The target was an anti-sigma factor antagonist from Streptosporangiales, possibly a single domain of the protein. Its site was a mostly helical surface with adjoining loops, where hydrophobic side chains lay among polar and charged ones. The binder was a 119-residue nanobody (VHH).

Target sequence: MYVQEVADLDVEVERGGPRARVHVIGELDKLTAPLLKESLTALFAEGRVDVVVDASLLDFCDSSGLWALVEHQRRVSAHAGSLTLVGVHGVLERVLEVTGLKAVFDGVVLA

Starting binder sequence: QVQLVESGGGMVQPGGSLRLSCAASGFTLGDYLVSWVRRAPGKGPEWVSYIFDDGGRTLYADSVKGRFTISRDNAKNTLYLQMNSLKPEDTALYYCARLSDDEGAKLYWGQGTQVTVSS

The predicted pose of the binder on its target:
Amino acid sequence: MYVQEVADLDVEVERGGPRARVHVIGELDKLTAPLLKESLTALFAEGRVDVVVDASLLDFCDSSGLWALVEHQRRVSAHAGSLTLVGVHGVLERVLEVTGLKAVFDGVVLA
Amino acid sequence: QVQLVESGGGMVQPGGSLRLSCAASGFTLGDYLVSWVRRAPGKGPEWVSYIFDDGGRTLYADSVKGRFTISRDNAKNTLYLQMNSLKPEDTALYYCARLSDDEGAKLYWGQGTQVTVSS
């Protein structure tokens, strides 16, 4: 018998501007990362390769969430794009610091 | 309880190869982000390679791309770093490190294994 939790992540996209802004709200982990990947993939399919991910309301991020961000940075970078993280705080800030993965992104701006 | 033990270091000539191992105990290696980190003389830590919990998603520092390969053997609970085409600048103390997501993003480190590439 399995209990499947509904995702605790909302992804809200703002397309108006030179860079698409993606708000990640709640918890980004193995269960919820597919929601973010779906939104980022849709932007990529629309030709939007310059992306700002706004983590101001992100409460949690683990290695699966981290990979979703890294994977997309690699994708857009291969197409002359960029991925910047803004509003970085809490667990995400500490994960980036302790893993040295801050350098992978095209910019990391703390909250 | 978490323990990481690195081995396989040694002295090698430029152009040579070495394979480092990291035996993990107290946790299942495949459930975590794990990395090889090196500390060269007079320099701070450099994160040279990562393997993510799905085992097929890896990253490399530009300085080692194409020369180093990270891999994992889940049955042996062991992480590997195959190092080819070694250069004097690869001389360093090499550690494996595990991220603890459930403890506020803490790292667990081994004691390291020395790699010396003679010039």

All structures and binding changes came from computational prediction, and none was measured in the lab. Residues are numbered sequentially along each chain, without an antibody scheme. Each mutant was made from and compared with the parent sequence, meaning the best design up to that point.

L107F changed a CDR3 leucine that rested against target Val98. The predicted binding verdict was much worse. The mutant could not be placed on the target with confidence, so its contacts were unknown. The aromatic ring may have been too bulky for the space the leucine filled.

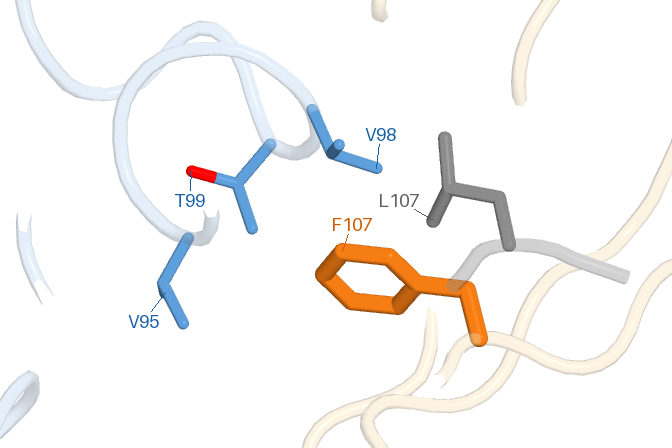
L107F beside target Val95, Val98 and Thr99, with the old side chain in gray, the new one in orange and target residues in blue. These views use one predicted model apiece and draw its polar contacts as dashes; the text goes by what most predictions agree on, which may be fewer bonds.

T58I+A105E altered CDR2 Thr58, whose backbone hydrogen-bonded to target Arg74, and CDR3 Ala105, which lay against target Arg94 and Val95. Predicted binding deteriorated sharply, and no reliable complex emerged. A charge beside the target's valine may have been costly, but the two mutations were not separated.

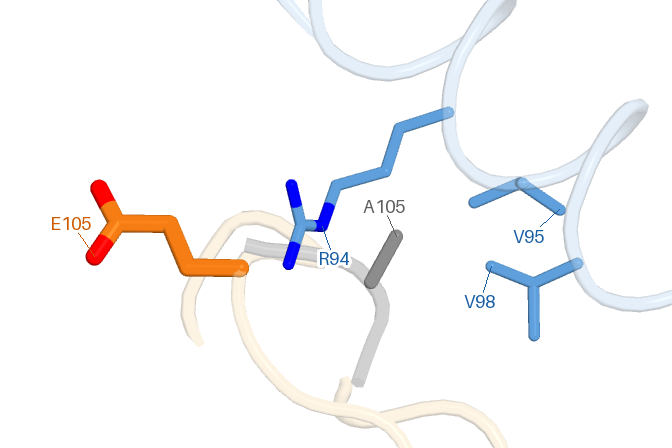
A105E with target Arg94, Val95 and Val98.

D53Q replaced a CDR2 aspartate that only grazed target Ser63 and Ser64. Carrying it, the binder formed a weaker predicted interaction than the parent sequence. The glutamine hydrogen-bonded to both serines, so the contacts did not explain the loss. New hydrogen bonds need not be a net gain, since polar groups give up bonds to water to form them.

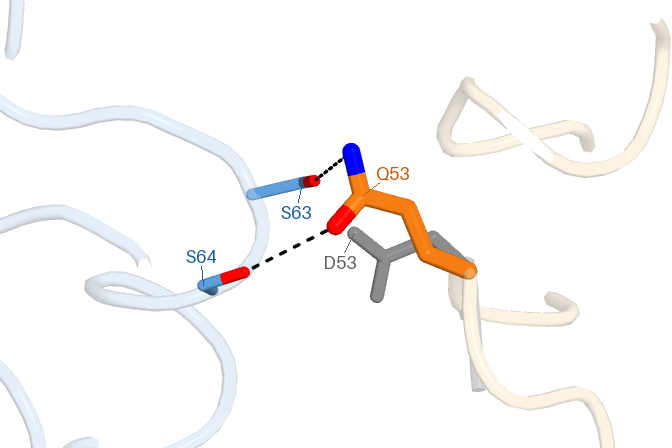
D53Q with target Ser63 and Ser64.

G55E added an acidic side chain at a CDR2 position with no stable target contact. Binding was predicted to improve, and G55E entered the parent sequence. The glutamate made no stable contact either, but binder Asp54 gained a salt bridge to target Lys30, binder Trp47 a hydrogen bond to the backbone of target Thr99, and binder Phe52 a contact with target Leu101. Binder Asp101 moved away from the like-charged target Asp62, and binder Leu59 left target Trp67. The benefit was probably indirect, perhaps through a change in loop shape on losing the flexible glycine.

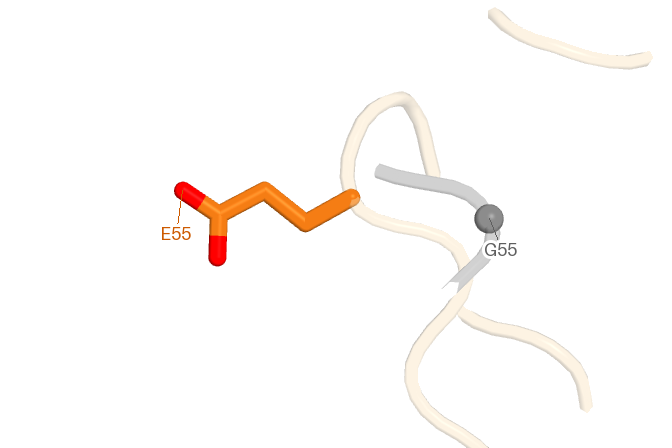
G55E, with the old binder overlaid on the new pose and no target residue near enough to draw.

L59D+L107G removed two leucines, one in CDR2 against target Arg74 and one in CDR3 against target Val98. Modelled binding deteriorated greatly, leaving no trustworthy pose. Although aspartate can pair with arginine, the loss of nonpolar contact at both positions may have outweighed any attraction.

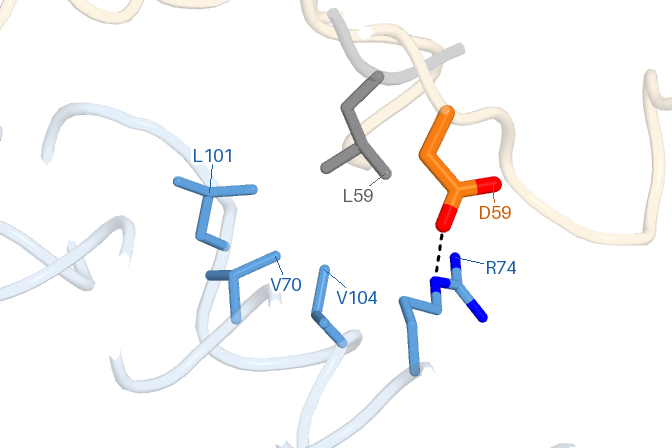
L59D with target Val70, Arg74, Leu101 and Val104.

R57E+E103R reversed two charges. CDR2 Arg57 had lain against target Trp67, while CDR3 Glu103 touched target Val91 and hydrogen-bonded through its backbone to target Arg94. The predicted interaction roughly matched that of the parent sequence, which was retained. Binder Glu57 still touched the tryptophan but sat near the like-charged target Glu71. Binder Arg103 kept the old contacts and added a salt bridge to target Glu27, a hydrogen bond to the backbone of target Asp59 and packing against target Phe60. Binder Asp54 switched from target Lys30 to Lys37. Gains and costs may have cancelled.

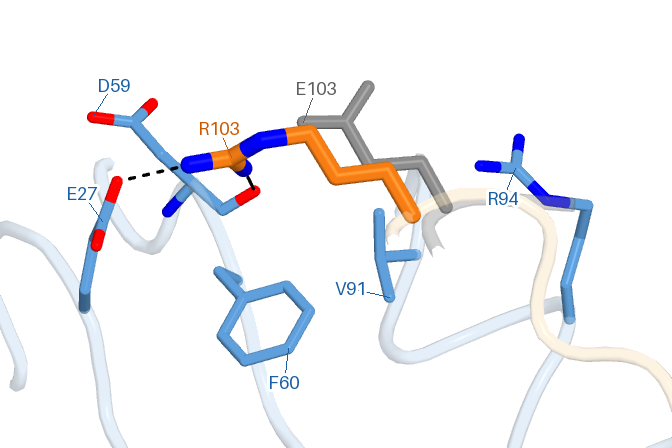
E103R with target Glu27, Asp59, Phe60, Val91 and Arg94.

Y50V+A105E changed CDR2 Tyr50, which hydrogen-bonded to the backbone of target Thr99 and touched both it and target Leu101, and CDR3 Ala105, next to target Arg94 and Val95. The computed verdict on binding was much worse. The pose shifted: binder Val50 reached only target Leu101, binder Glu105 moved to target Val91, and binder Trp47 lost its hold on target Thr99. Either the lost bonds around that threonine or a poorly fitting glutamate could have been responsible.

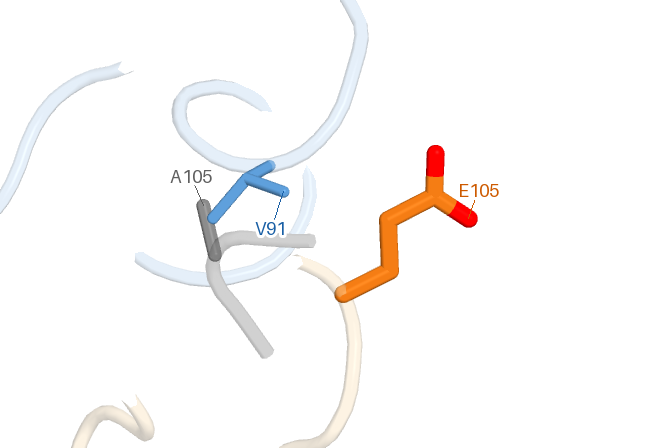
A105E with target Val91, the old binder overlaid on the new pose.

L59Y+E103D+A105M altered binder Leu59 (against target Arg74), Glu103 (at target Val91 and Arg94) and Ala105 (against target Arg94 and Val95). Predicted binding fell steeply. The tyrosine touched target Val70 and Arg74, and the methionine kept the alanine's partners, but the aspartate had no stable contact. The salt bridge from binder Asp54 to target Lys30 also disappeared. These losses may have contributed, as may crowding by the larger side chains.

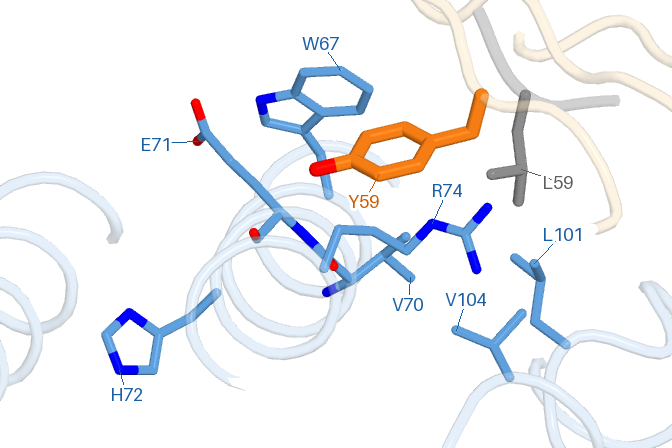
L59Y with target Trp67, Val70, Arg74, Leu101 and their neighbours.

D53L replaced the CDR2 aspartate, which in this parent sequence hydrogen-bonded to target Ser64. The mutant's predicted interaction was far weaker, and its placement was uncertain. Leucine's side chain cannot form that bond. Since polar glutamine had also done worse, the position probably favored aspartate's short reach or its charge.

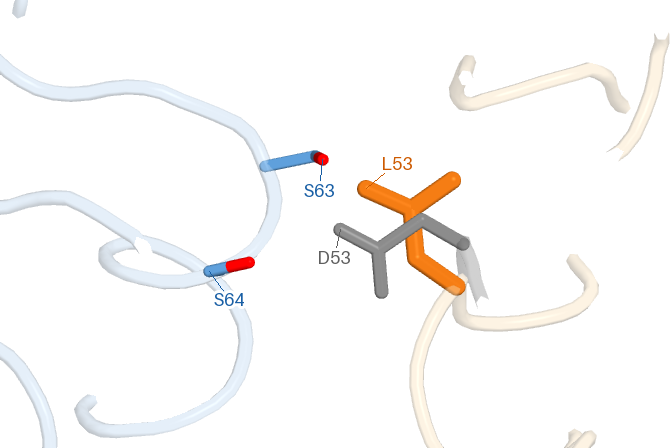
D53L overlaid on the earlier design's pose, with target Ser63 and Ser64.

T58H+L99I changed CDR2 Thr58, backbone-bonded to target Arg74, and CDR3 Leu99, which touched target Val95 and Thr99. Binding was predicted to worsen. The histidine kept the backbone bond, but the isoleucine lost the valine. Although binder Phe52 gained contacts, binder Trp47, Asp53 and Glu103 lost hydrogen bonds, and binder Asp101 again approached target Asp62. Isoleucine branches closer to the backbone than leucine and may have disturbed the fit, though its effect was not isolated.

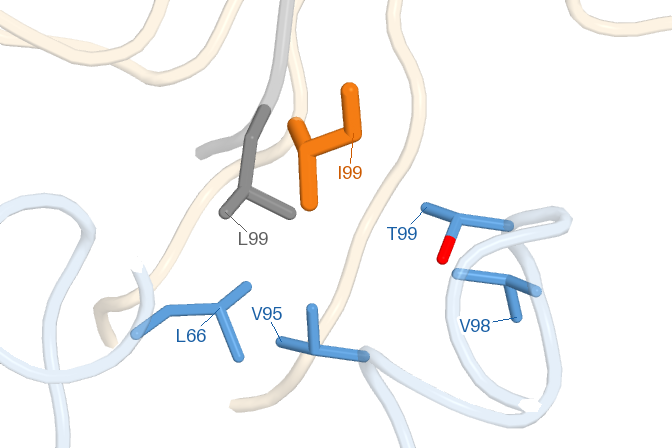
L99I with target Leu66, Val95, Val98 and Thr99.

E103D+L107Q changed two CDR3 residues, the glutamate at target Val91 and Arg94 and the leucine on target Val98. Computed binding deteriorated severely, with no dependable pose. A polar amide may have suited the valine poorly, and the shorter acid had already lost contact in an earlier mutant.

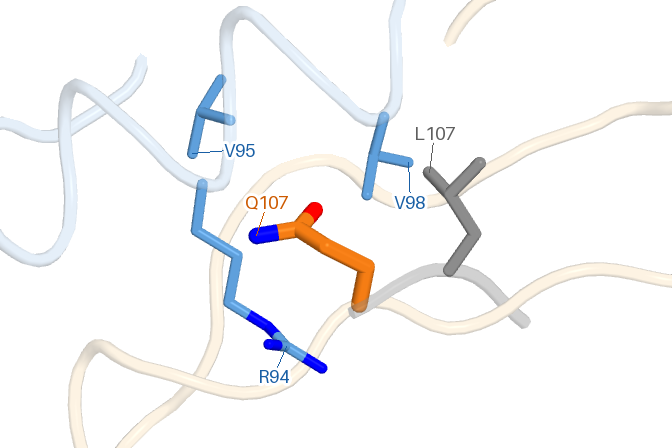
L107Q with target Arg94, Val95 and Val98.

V34M+E103G altered CDR1 Val34, which had no stable target contact, and removed the CDR3 side chain that touched target Val91. The binder formed a stronger predicted interaction than the parent sequence, and both mutations were carried forward. The methionine made no stable contact, while the glycine preserved the backbone bond to target Arg94. Binder Leu33 gained contact with target Ser63, and binder Asp54 lost its salt bridge to target Lys30. The glutamate side chain thus appeared dispensable, but neither mutation could be credited alone.

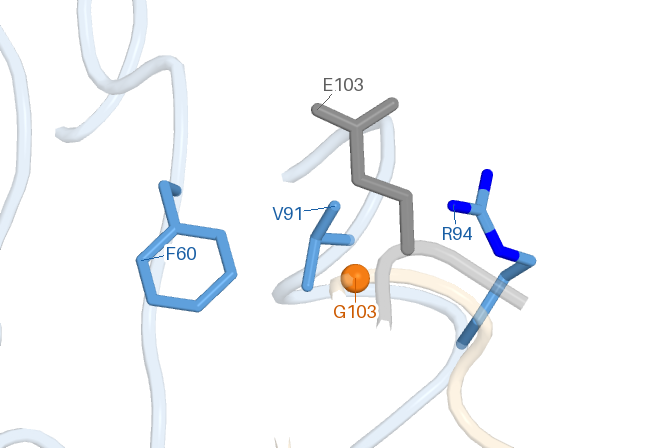
E103G with target Phe60, Val91 and Arg94.

R57P replaced the CDR2 arginine lying on target Trp67 near the like-charged target Lys37. The predicted verdict was steady binding, and the mutation was not kept. Proline still touched the tryptophan, as glutamate had, and binder Asp54 regained its bridge to target Lys30. Covering the ring seemed to matter more here than charge.

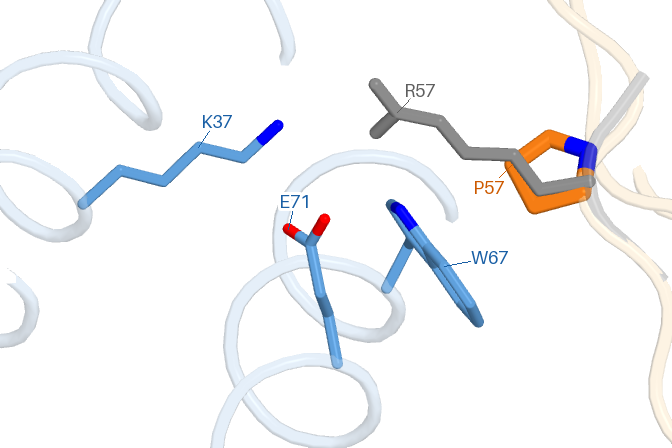
R57P with target Lys37, Trp67 and Glu71.

G103L replaced the CDR3 glycine whose backbone bonded to target Arg94. Predicted binding deteriorated markedly. The leucine lay against target Cys61 and Asp62, the backbone bond was gone, and binder Ala105 lost target Val95. Size alone was an unlikely cause, because arginine had been tolerated in a double mutant. The hydrophobic side chain may instead have drawn the loop out of position.

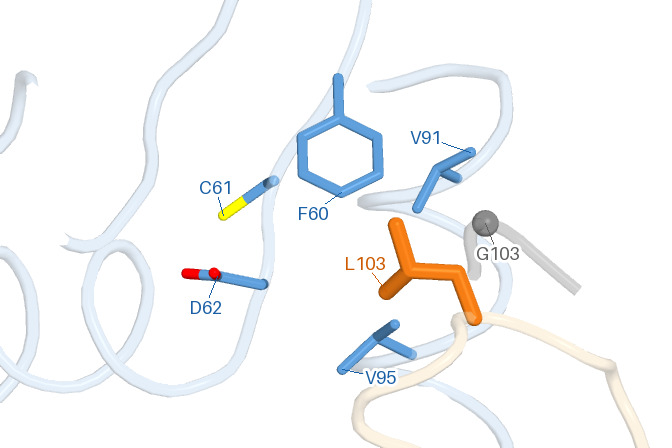
G103L with target Phe60, Cys61, Asp62, Val91 and Val95.

D53M+L107V changed the CDR2 aspartate bonded to target Ser64 and the CDR3 leucine on target Val98. The modelled interaction was much weaker than that of the parent sequence. Methionine touched target Ser63 and Ser64 without a hydrogen bond, while valine kept the leucine's partner. The result fitted a preference for binder Asp53, though the shorter valine may also have contributed.

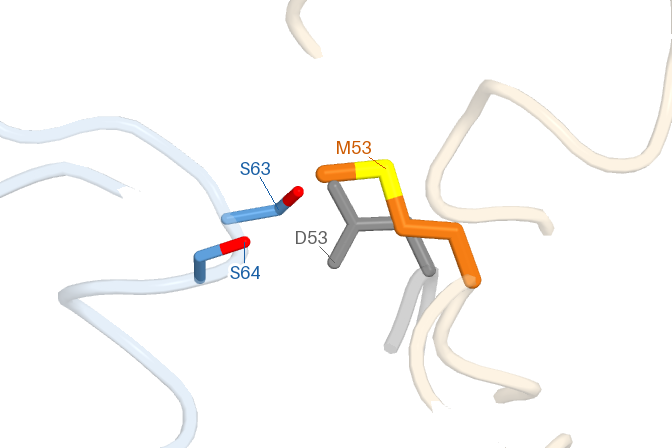
D53M with target Ser63 and Ser64.

G30S changed a CDR1 glycine with no lasting target contact. Binding was predicted to hold steady, and the parent sequence stayed as it was. The serine also made no stable contact, and binder Leu33 lost target Ser63 at little apparent cost.

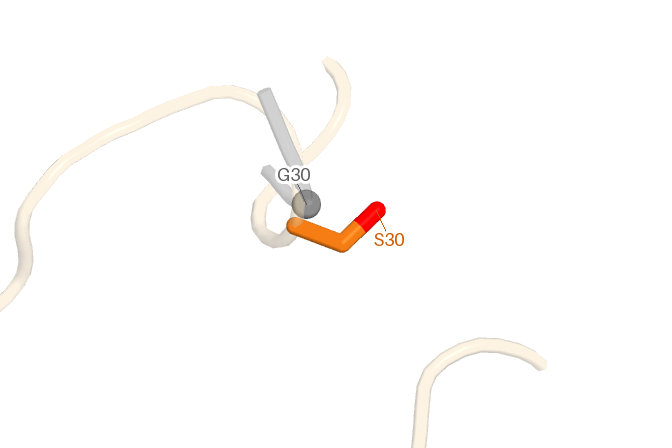
G30S, with no target residue near enough to draw.

R57K+L59Y+G103Y altered binder Arg57 (on target Trp67, near Lys37), Leu59 (on target Val70 and Arg74) and Gly103 (backbone-bonded to target Arg94). Computed binding dropped sharply. Lysine kept the arginine's neighbours, but binder Tyr59 moved to target Leu101 and Val104, and binder Tyr103 touched target Val91 without the backbone bond. The tyrosines were the likelier cause, although neither was tested alone.

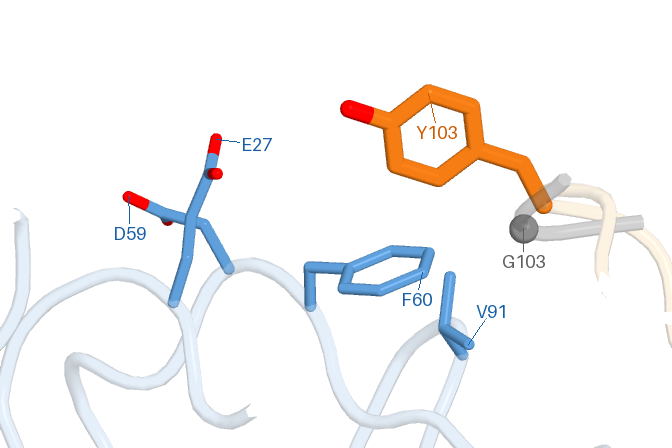
G103Y with target Glu27, Asp59, Phe60 and Val91.

F52W+L99Y+G104S changed CDR2 Phe52 (against target Leu66, Trp67 and Leu101), CDR3 Leu99 (on target Thr99) and CDR3 Gly104 (just brushing target Arg94). Carrying these, the binder formed a stronger predicted interaction, and all three were kept. The tryptophan retained target Trp67 and Leu101 and traded Leu66 for Ser63, hydrogen-bonding to its backbone. The tyrosine spanned target Val98 and Thr99, while binder Leu107 left that valine. The new serine had no stable contact, and binder Arg57 no longer sat near target Lys37. The larger aromatics may have filled the interface better, but their contributions were not separated.

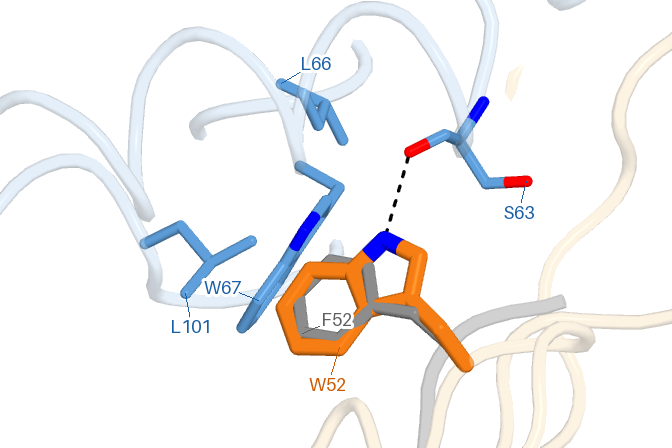
F52W with target Ser63, Leu66, Trp67 and Leu101.

The best design overall was V34M+F52W+G55E+L99Y+E103G+G104S. It had a confidently modelled interface and was predicted to bind far better than the starting binder.

Final binder sequence: QVQLVESGGGMVQPGGSLRLSCAASGFTLGDYLMSWVRRAPGKGPEWVSYIWDDEGRTLYADSVKGRFTISRDNAKNTLYLQMNSLKPEDTALYYCARYSDDGSAKLYWGQGTQVTVSS

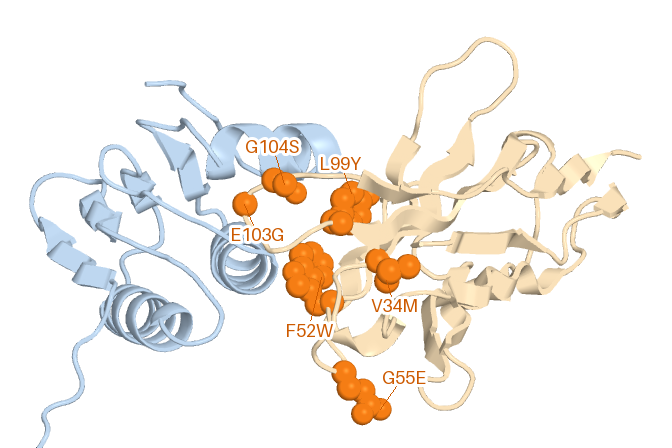
The final complex, with the target in pale blue, the binder in pale orange and side chains that differ from the start as orange spheres.

Overall, the predictions favored aromatic binder residues that combined packing with hydrogen bonds to the target's backbone: framework Trp47 and CDR2 Tyr50 at target Thr99, and CDR2 Trp52 at target Ser63, beside Trp67 and Leu101. Around them, the favored design placed Tyr99 over target Val98 and Thr99, Leu59 against target Val70 and Arg74, and a small Ala105 against target Arg94 and Val95. The backbone of binder Thr58 held target Arg74, and binder Leu33 and Asp101 met target Ser63.

The predictions also favored keeping binder Asp53 and Leu107, although neither was a main contact in the final model. Binder position 57 accepted varied side chains that touched target Trp67, and position 103 did best as glycine, introduced together with Met34. The clearest binder changes to avoid were glutamine or leucine at 53, leucine at 103 and phenylalanine at 107. On the weaker evidence of combined mutations, the predictions also disfavored valine at 50, tyrosine or aspartate at 59 or 103, and larger side chains at 105.